Researcher: The target is an RND transporter from Comamonadaceae: MGQMNHTMPGGMVMPGKAMQKPVAAAANTAMDEGQVKNVNKAKRTVTLQHGALSNGMPPMTMAYKVKDASWLDKLKPGQKIRFATDPADGGMTVTQIEWVK

The starting binder is a nanobody: EVQLVESGGGLVKPGGSLRLSCAASGFTFSSYTMAWFRQAPGKEREFVSAINREDLLAYADSVKGRFTISRDNAKNSLYLQMNSLRAEDTAVYYCAAWRPNNFLANIRGTIDYWGQGTLVTVSS

The two are predicted to dock like this:
């Protein structure tokens, strides 16, 4: 099945065939808390331990890509952060970070 | 025909180690997210660990630090190294595969393929 040819901000639904496939919604800016467990500069990732996330991800420890690689110089194991992820890739990329002192 | 065939299960004492393997065929292994799930008697199947196409890893908190997932795309194989085993790790372990390159699929019911399972028993 081909993708819909229409691009619609705001998730508008077309009648007919289920549709247009809406573009993935813009990133939810809800911030969740996690603890940094590891930084891997070669893979450009940070490993975060976290509880349940607002996007439905259950509690787990997983590696995340980062939108801004310069963050990896500032992140250290043990730090608590607040973070948001990119819904376009299923929550695999951290798009915002706030350090919790 | 798609097949996921687990092996390496067995009986092991608490504190011991075991390595599980999952041989895959019938699909482009390197294009899939691969995972291990387990089901203990009387419990629902639960997530253990996953590895995506870029070798990014996820672990359930109950196994983090004791279990290591890996994949070998040249051998179409997925592995789970299990160390420091405990009685609560007793379960049938299943290999699973899905197409999306993220770990939300393991919670949204979109698993494409399952293996038949291999039994791990941790007992004194």
């Amino acid at each position: 099945m081909g993708q819909m040819n229409h691009t619609m901000p705001g998730g508008m639904v077309m009648p007919g065939k289920a549709m247009q496939k809406p573009v993935a919604a813009a990133a939810n800016t809800a911030m969740d808390e996690g603890q940094v467990k590891n930084v891997n500069k070669a893979k450009r990732t940070v490993t975060l331990q976290h509880g349940a996330l607002s996007n439905g991800m259950p509690p787990m420890t997983m590696a995340y890509k980062v939108k801004d690689a310069s963050w990896l110089d500032k992140l250290k194991p043990g730090q608590k952060i607040r973070f948001a992820t990119d819904p376009a890739d299923g929550g695999m990329t951290v798009t915002q970070i706030e350090w919790v002192k | 025909e798609v097949q996921l065939v687990e092996s390496g299960g067995g009986l092991v004492k608490p504190g011991g180690s075991l390595r599980l393997s999952c041989a895959a065929s019938g699909f482009t292994f390197s294009s899939y997210t691969m995972a291990w799930f387990r089901q203990a008697p009387g419990k629902e199947r639960e997530f253990v660990s996953a590895i995506n196409r870029e070798d990014l890893l996820a672990y359930a908190d109950s196994v983090k630090g004791r279990f290591t997932i890996s994949r070998d795309n040249a051998k179409n194989s997925l592995y789970l190294q299990m160390n420091s085993l405990r009685a609560e790790d007793t379960a049938v372990y299943y290999c699973a595969a899905w197409r999306p390159n993220n770990f939300l699929a393991n919670i949204r019911g979109t698993i494409d393929y399952w293996g038949q399972g291999t039994l791990v028993t941790v007992s004194s």

Where do they meet?

Modeller: All structures and outcomes here are computed predictions, with no assay behind them. Numbering runs sequentially along each chain, without an antibody scheme. The binder's CDR2 pairs backbone to backbone with a target strand at Thr61 and Ala63, while CDR3 rests against target Met57, Met62 and Met92. Each round is compared with the reference, the best design so far.

Researcher: The first change is asparagine in place of the binder's Ala58, which lies against target Met62. What happens?

Modeller: It underperforms badly in silico, with no reliable binding arrangement. A larger, polar side chain probably fits poorly against that methionine.

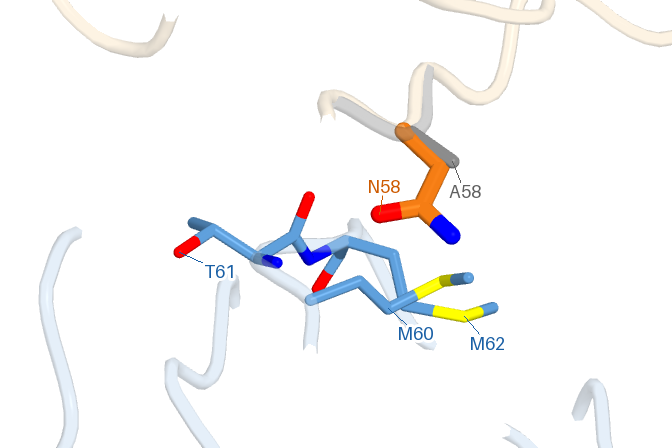
Asparagine in place of Ala58, with the old side chain gray, the new one orange, and target Met60, Thr61 and Met62 blue. Throughout, dashed lines are the polar contacts of just the one model drawn; some don't hold up in repeat predictions, and the text doesn't count them.

Researcher: And tryptophan in place of Tyr59, whose backbone hydrogen-bonds to that of target Thr61?

Modeller: That comes out ahead in the prediction and becomes the reference. Trp59 keeps the bond and also leans on Thr61, so its broader ring may bury more surface. Elsewhere, binder Glu54 and Asp61 gain hydrogen bonds to target Lys43 and Pro59, respectively, while binder Asn102 loses its packing.

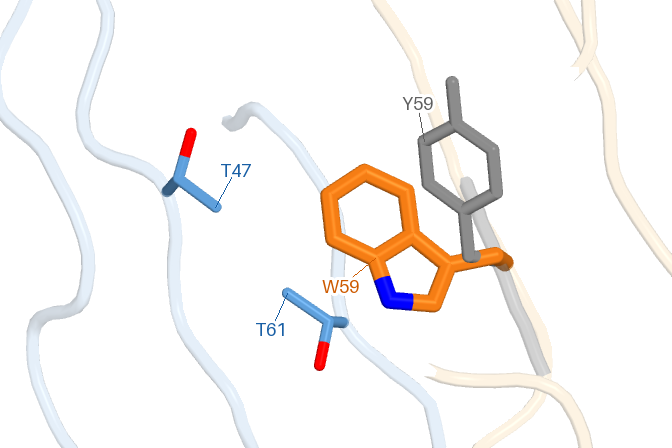
Tryptophan in place of Tyr59, with target Thr47 and Thr61.

Researcher: What about threonine in place of Leu57, the backbone partner of target Ala63?

Modeller: It is a much poorer predicted binder. That pairing survives, but the binder shifts and loses the bonds just gained to target Lys43 and Pro59. The side chain may influence how CDR2 sits.

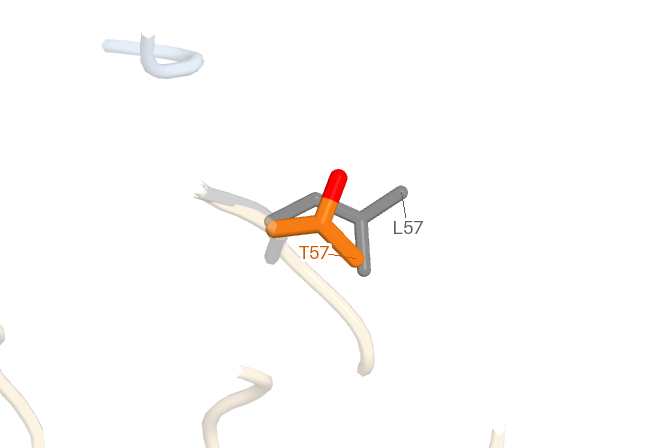
Threonine in place of the binder's Leu57.

Researcher: Take tyrosine in place of Asn102 with glycine in place of Arg108. The old residues only graze the target, around Asp89 and Asn55 respectively.

Modeller: The pair is computed to be strongly unfavorable. Tyr102 meets target Gly90 and Met92, but the binder moves, and its Phe103 loses contacts with target Met57 and Asp89. Neither change can be blamed individually.

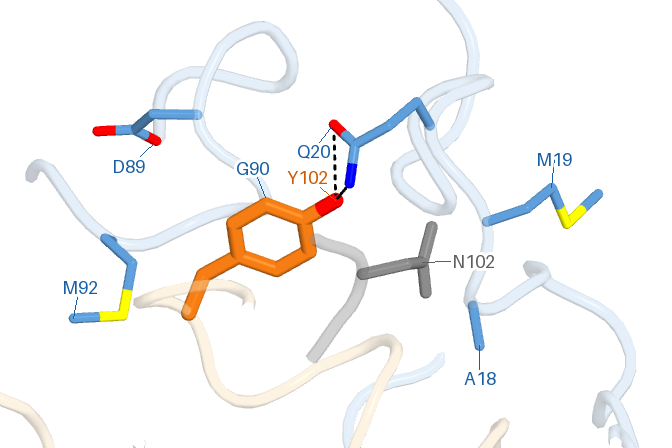
Tyrosine in place of Asn102, with target residues including Asp89, Gly90 and Met92.

Researcher: How does glutamate fare in place of Asp55, which brushes target Lys43?

Modeller: The prediction is about level, so the reference stays. Glu55 keeps the charge and the marginal contact, suggesting that extra reach adds little.

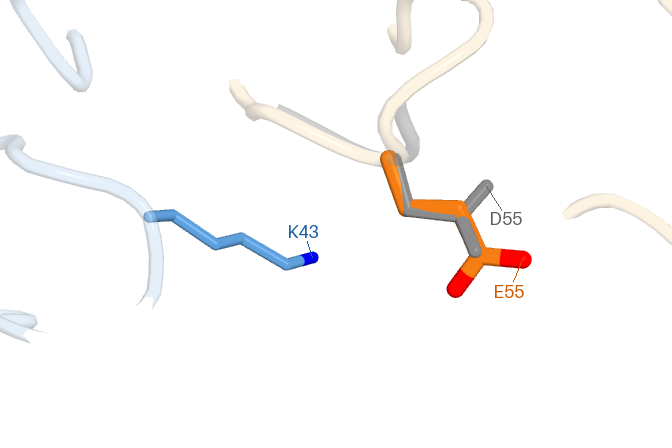
Glutamate in place of Asp55, with target Lys43.

Researcher: This round has glutamine in place of Glu54 and histidine in place of Trp59. Glu54 bonds to target Lys43 and forms a salt bridge with target Lys65, while Trp59 holds target Thr61.

Modeller: The variant comes out far behind in the prediction and has no dependable placement. Losing the charge, shrinking the ring or both could be responsible.

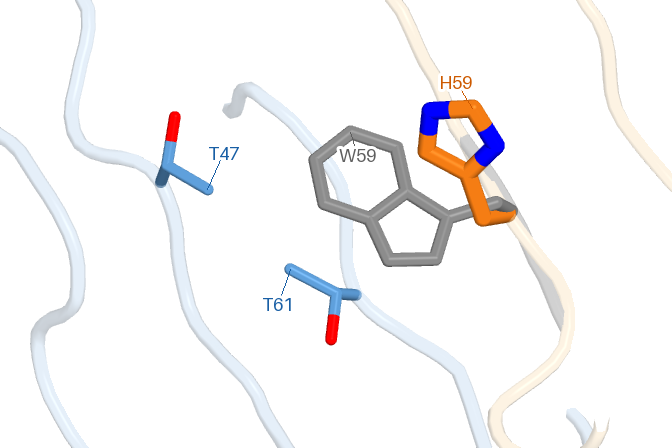
Histidine in place of Trp59, with target Thr47 and Thr61.

Researcher: Suppose histidine in place of Trp59, beside target Thr61, comes with glutamate in place of Leu104. That leucine touches target Asn55, Met57 and Gly90, and shares a backbone bond with the glycine.

Modeller: This also underperforms heavily in silico, without a convincing complex. A charge beside methionine may be costly, but the histidine confounds that reading.

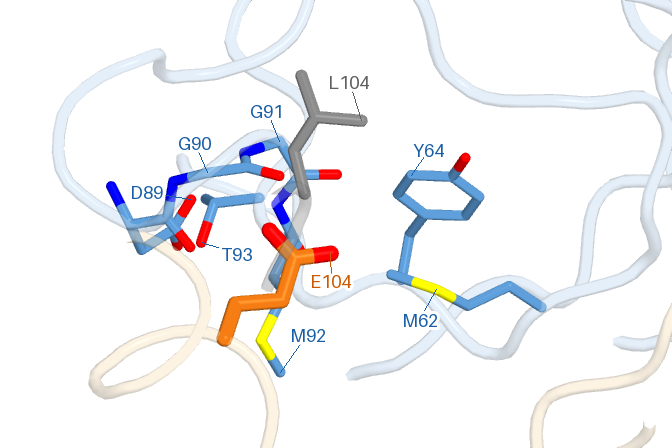
Glutamate in place of Leu104, with target residues including Met62, Gly90 and Met92.

Researcher: What of valine in place of Leu57, opposite target Ala63?

Modeller: It is a far poorer predicted binder. As with threonine, the pairing holds while the bonds to target Lys43 and Pro59 go. Both residues branch next to the backbone, which may be awkward here, and valine suggests polarity is not the whole problem.

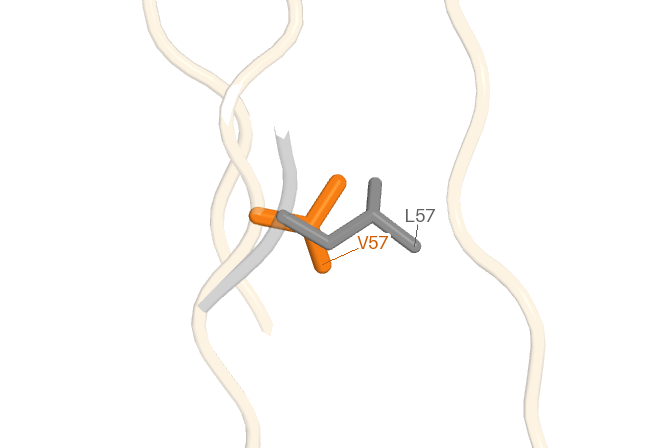
Valine in place of the binder's Leu57.

Researcher: And leucine in place of Ala58, against target Met62?

Modeller: Leucine is computed to be highly unfavorable, and no trustworthy arrangement emerges. With polar and nonpolar replacements both failing, limited room is the likely cause.

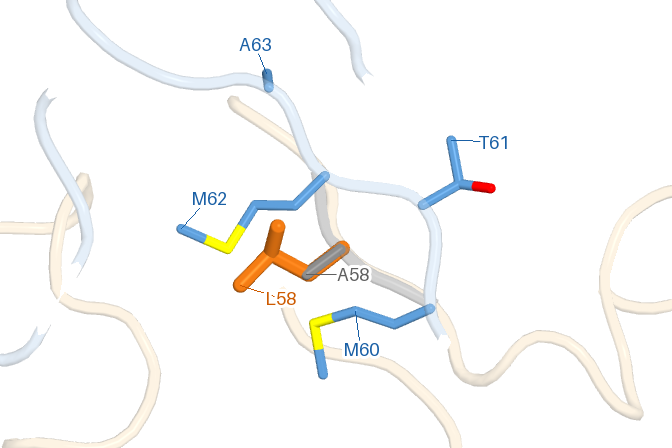
Leucine in place of Ala58, with target Met60 through Ala63.

Researcher: Consider tryptophan in place of Leu104, which contacts target Asn55, Met57 and Gly90.

Modeller: The prediction puts it far behind. Trp104 still reaches Met57 and Gly90, but the binder shifts, its Phe103 leaving target Met57 and its Lys64 leaving target Gln49. The bulky ring may displace its neighbours.

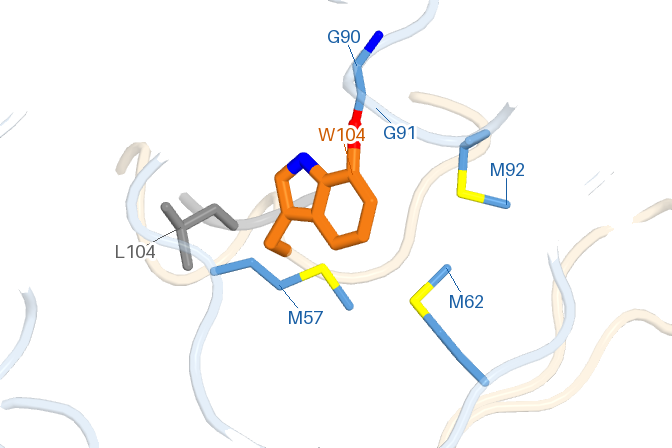
Tryptophan in place of Leu104, with target residues including Met57 and Gly90.

Researcher: What follows from aspartate in place of Leu56, which rests on target Lys43, Thr45 and Ala63?

Modeller: It roughly ties in silico and is not kept. Asp56 has no lasting contact, and the repositioned binder loses its salt bridge to target Lys65 and backbone bond to target Ala63. New packing against target Gln49, Pro58 and Gly90 may compensate.

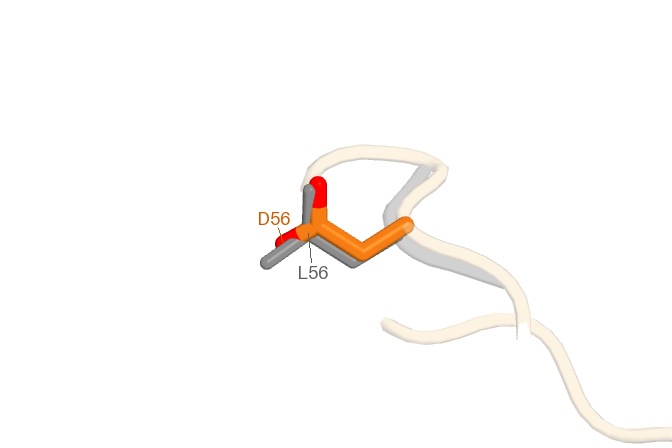
Aspartate in place of the binder's Leu56.

Researcher: Now take threonine in place of that same Leu56, plus valine in place of Phe103. The ring touches target Met57, Met62 and Met92, and its backbone bonds to target Asp89.

Modeller: Together they make a much poorer predicted binder, with no reliable placement. Both remove nonpolar surface, but this round cannot separate their effects.

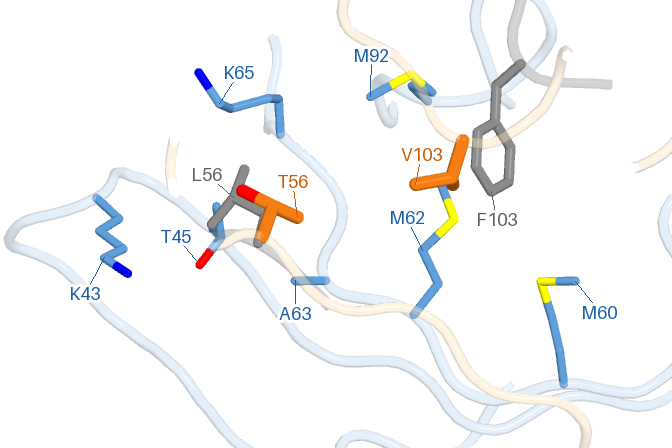
Threonine in place of Leu56 and valine in place of Phe103, with target residues including Thr45, Met62 and Met92.

Researcher: What about just leucine in place of Phe103, among those methionines?

Modeller: It underperforms by a wide margin in silico, leaving the complex uncertain. Methionine packs well against aromatic rings, so being hydrophobic may not suffice.

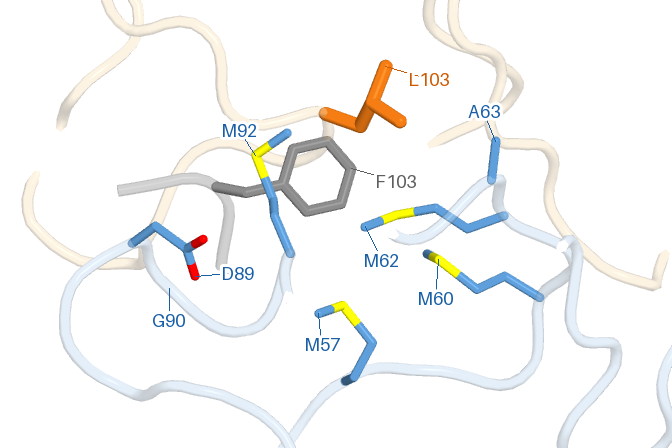
Leucine in place of Phe103, with target residues including Met57, Met62 and Met92.

Researcher: And valine alone in place of Phe103, on the same patch?

Modeller: That is computed to be very unfavorable too, with no settled arrangement. Valine probably cannot span the methionines, and it needs no change at binder position 56 to do harm.

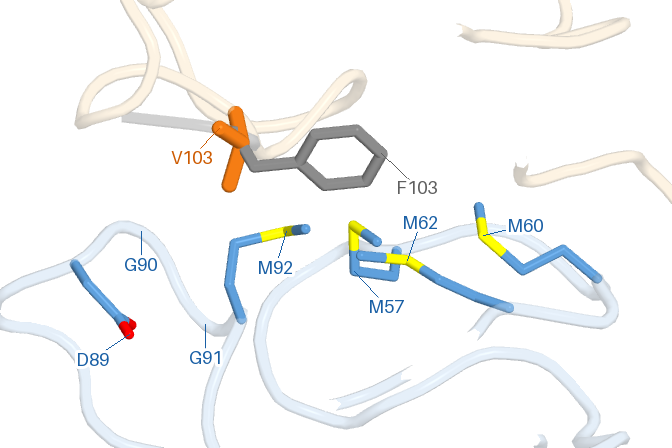
Valine in place of Phe103, with target residues including Met57, Met62 and Met92.

Researcher: Another round has glycine in place of Leu104 and valine in place of Ile107. Both old residues touch target Met57, with Leu104 also on target Asn55 and Gly90, and Ile107 on target Pro58.

Modeller: It comes out far behind in the prediction, and the binder cannot be placed with confidence. Trimming both probably strips away packing, though their shares are unknown.

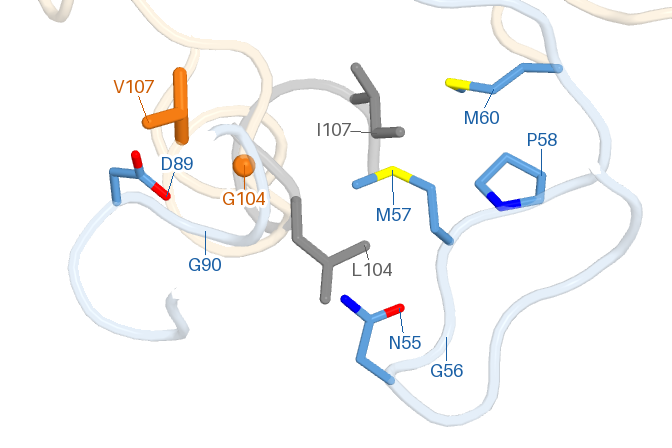
Glycine in place of Leu104 and valine in place of Ile107, with target residues including Met57, Pro58 and Gly90.

Researcher: How about tyrosine in place of Asn101, which skims target Ala88 and Asp89, with leucine in place of Phe103 on the methionines?

Modeller: The combination is a far poorer predicted binder and lacks a credible complex. Leu103 does that alone, so we learn only that Tyr101 fails to rescue it.

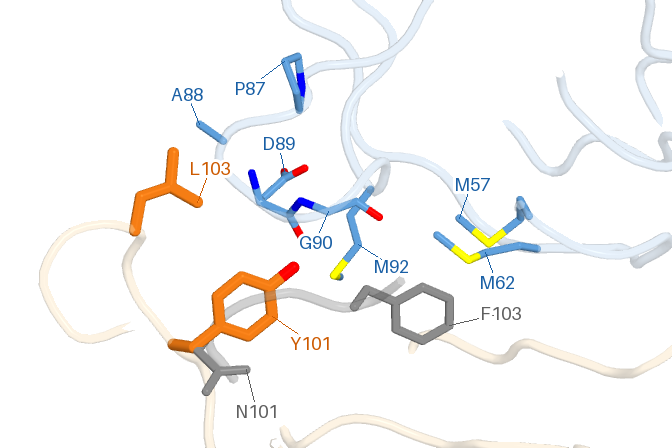
Tyrosine in place of Asn101 and leucine in place of Phe103, with target residues including Met62, Ala88 and Asp89.

Researcher: What does asparagine in place of Ala58, against target Met62, do now that the binder carries Trp59?

Modeller: Again it underperforms severely in silico, with no dependable placement. The space seems just as restrictive.

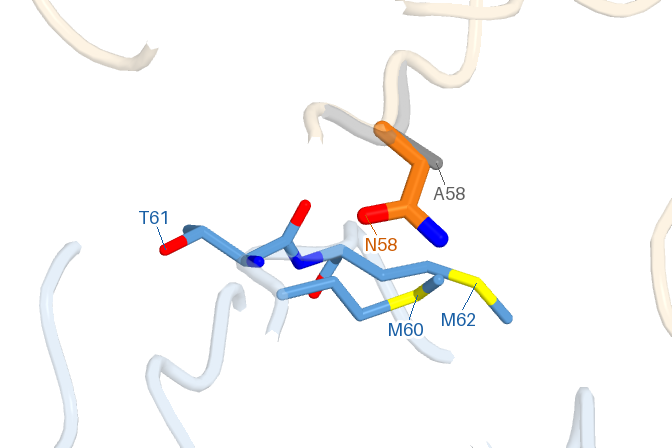
Asparagine in place of Ala58, with target Met60, Thr61 and Met62.

Researcher: Take threonine in place of Leu57, the partner of target Ala63, with leucine in place of Asn106, which has no consistent target contact.

Modeller: The pair outperforms the reference in silico, and both changes carry forward. Thr57 keeps the backbone bond, and Leu106 settles against target Met57. The binder shifts, giving up its bonds to target Lys43 and Pro59, while its Leu56 reaches target Met92 and its Asn102 bonds to target Asp89. Since Thr57 alone hurts the same reference, Leu106 appears to supply the gain, probably by covering the methionine. Its effect without Thr57 is unknown.

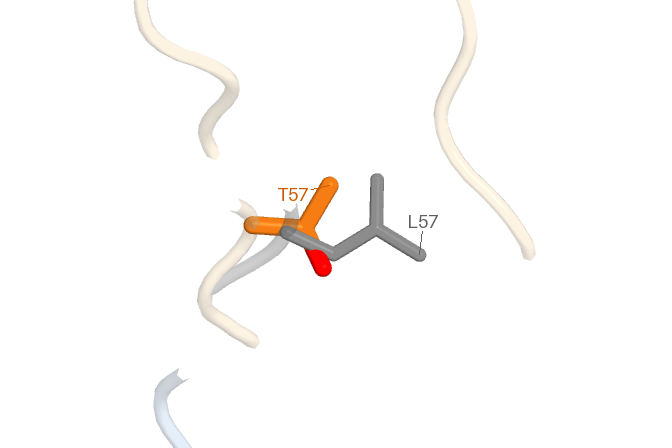
Threonine in place of the binder's Leu57.

Researcher: And lysine in place of Asn102, which now bonds to the backbone of target Asp89 and lies against target Gly90 and Met92?

Modeller: Lysine is computed to be sharply unfavorable, with no convincing arrangement. A long, charged side chain probably cannot reproduce asparagine's close fit, even with an aspartate nearby.

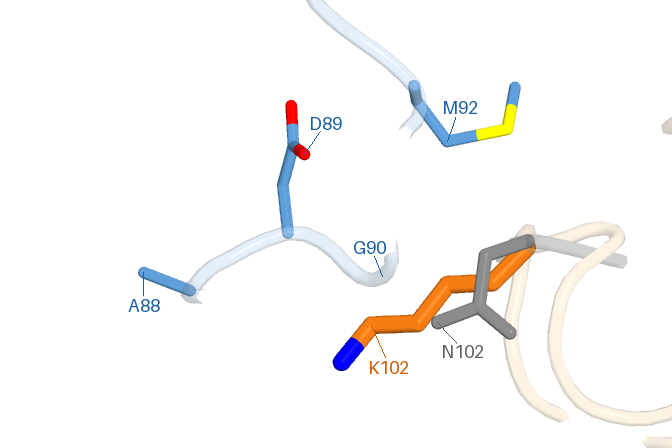
Lysine in place of Asn102, with target Ala88, Asp89, Gly90 and Met92.

Researcher: Which design is best overall?

Modeller: The one with threonine in place of Leu57, tryptophan in place of Tyr59 and leucine in place of Asn106. It is a far better predicted binder than the start, with a confidently modelled interface. Its sequence is: EVQLVESGGGLVKPGGSLRLSCAASGFTFSSYTMAWFRQAPGKEREFVSAINREDLTAWADSVKGRFTISRDNAKNSLYLQMNSLRAEDTAVYYCAAWRPNNFLALIRGTIDYWGQGTLVTVSS

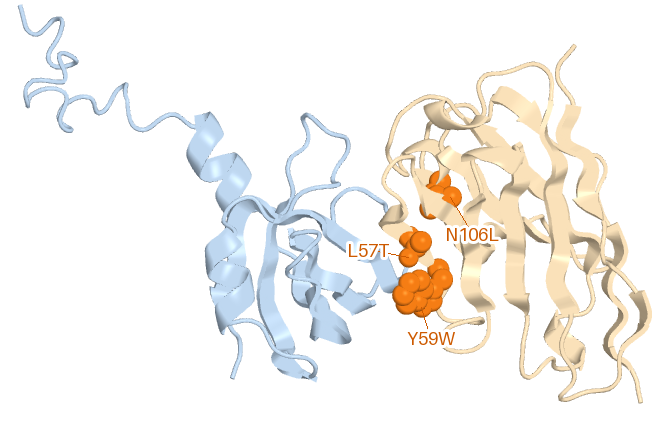
The whole final complex, with the target pale blue, the binder pale orange and side chains that differ from the start as orange spheres.

Researcher: So what does this target want from a binder?

Modeller: The predictions favor a CDR2 whose backbone pairs with target Thr61 and Ala63, with a small alanine at binder position 58 and a broad tryptophan ring at 59. In CDR3 they favor covering the target's methionines and neighbouring loop with aromatic Phe103, medium-sized nonpolar Leu104, Leu106 and Ile107, and compact, hydrogen-bonding Asn102.

On the binder, they tolerate glutamate at 55 or aspartate at 56. They argue against enlarging 58, removing the ring at 103, and putting tryptophan at 104 or lysine at 102. Threonine or valine at 57 is disfavored as a lone change, although threonine is accommodated alongside Leu106.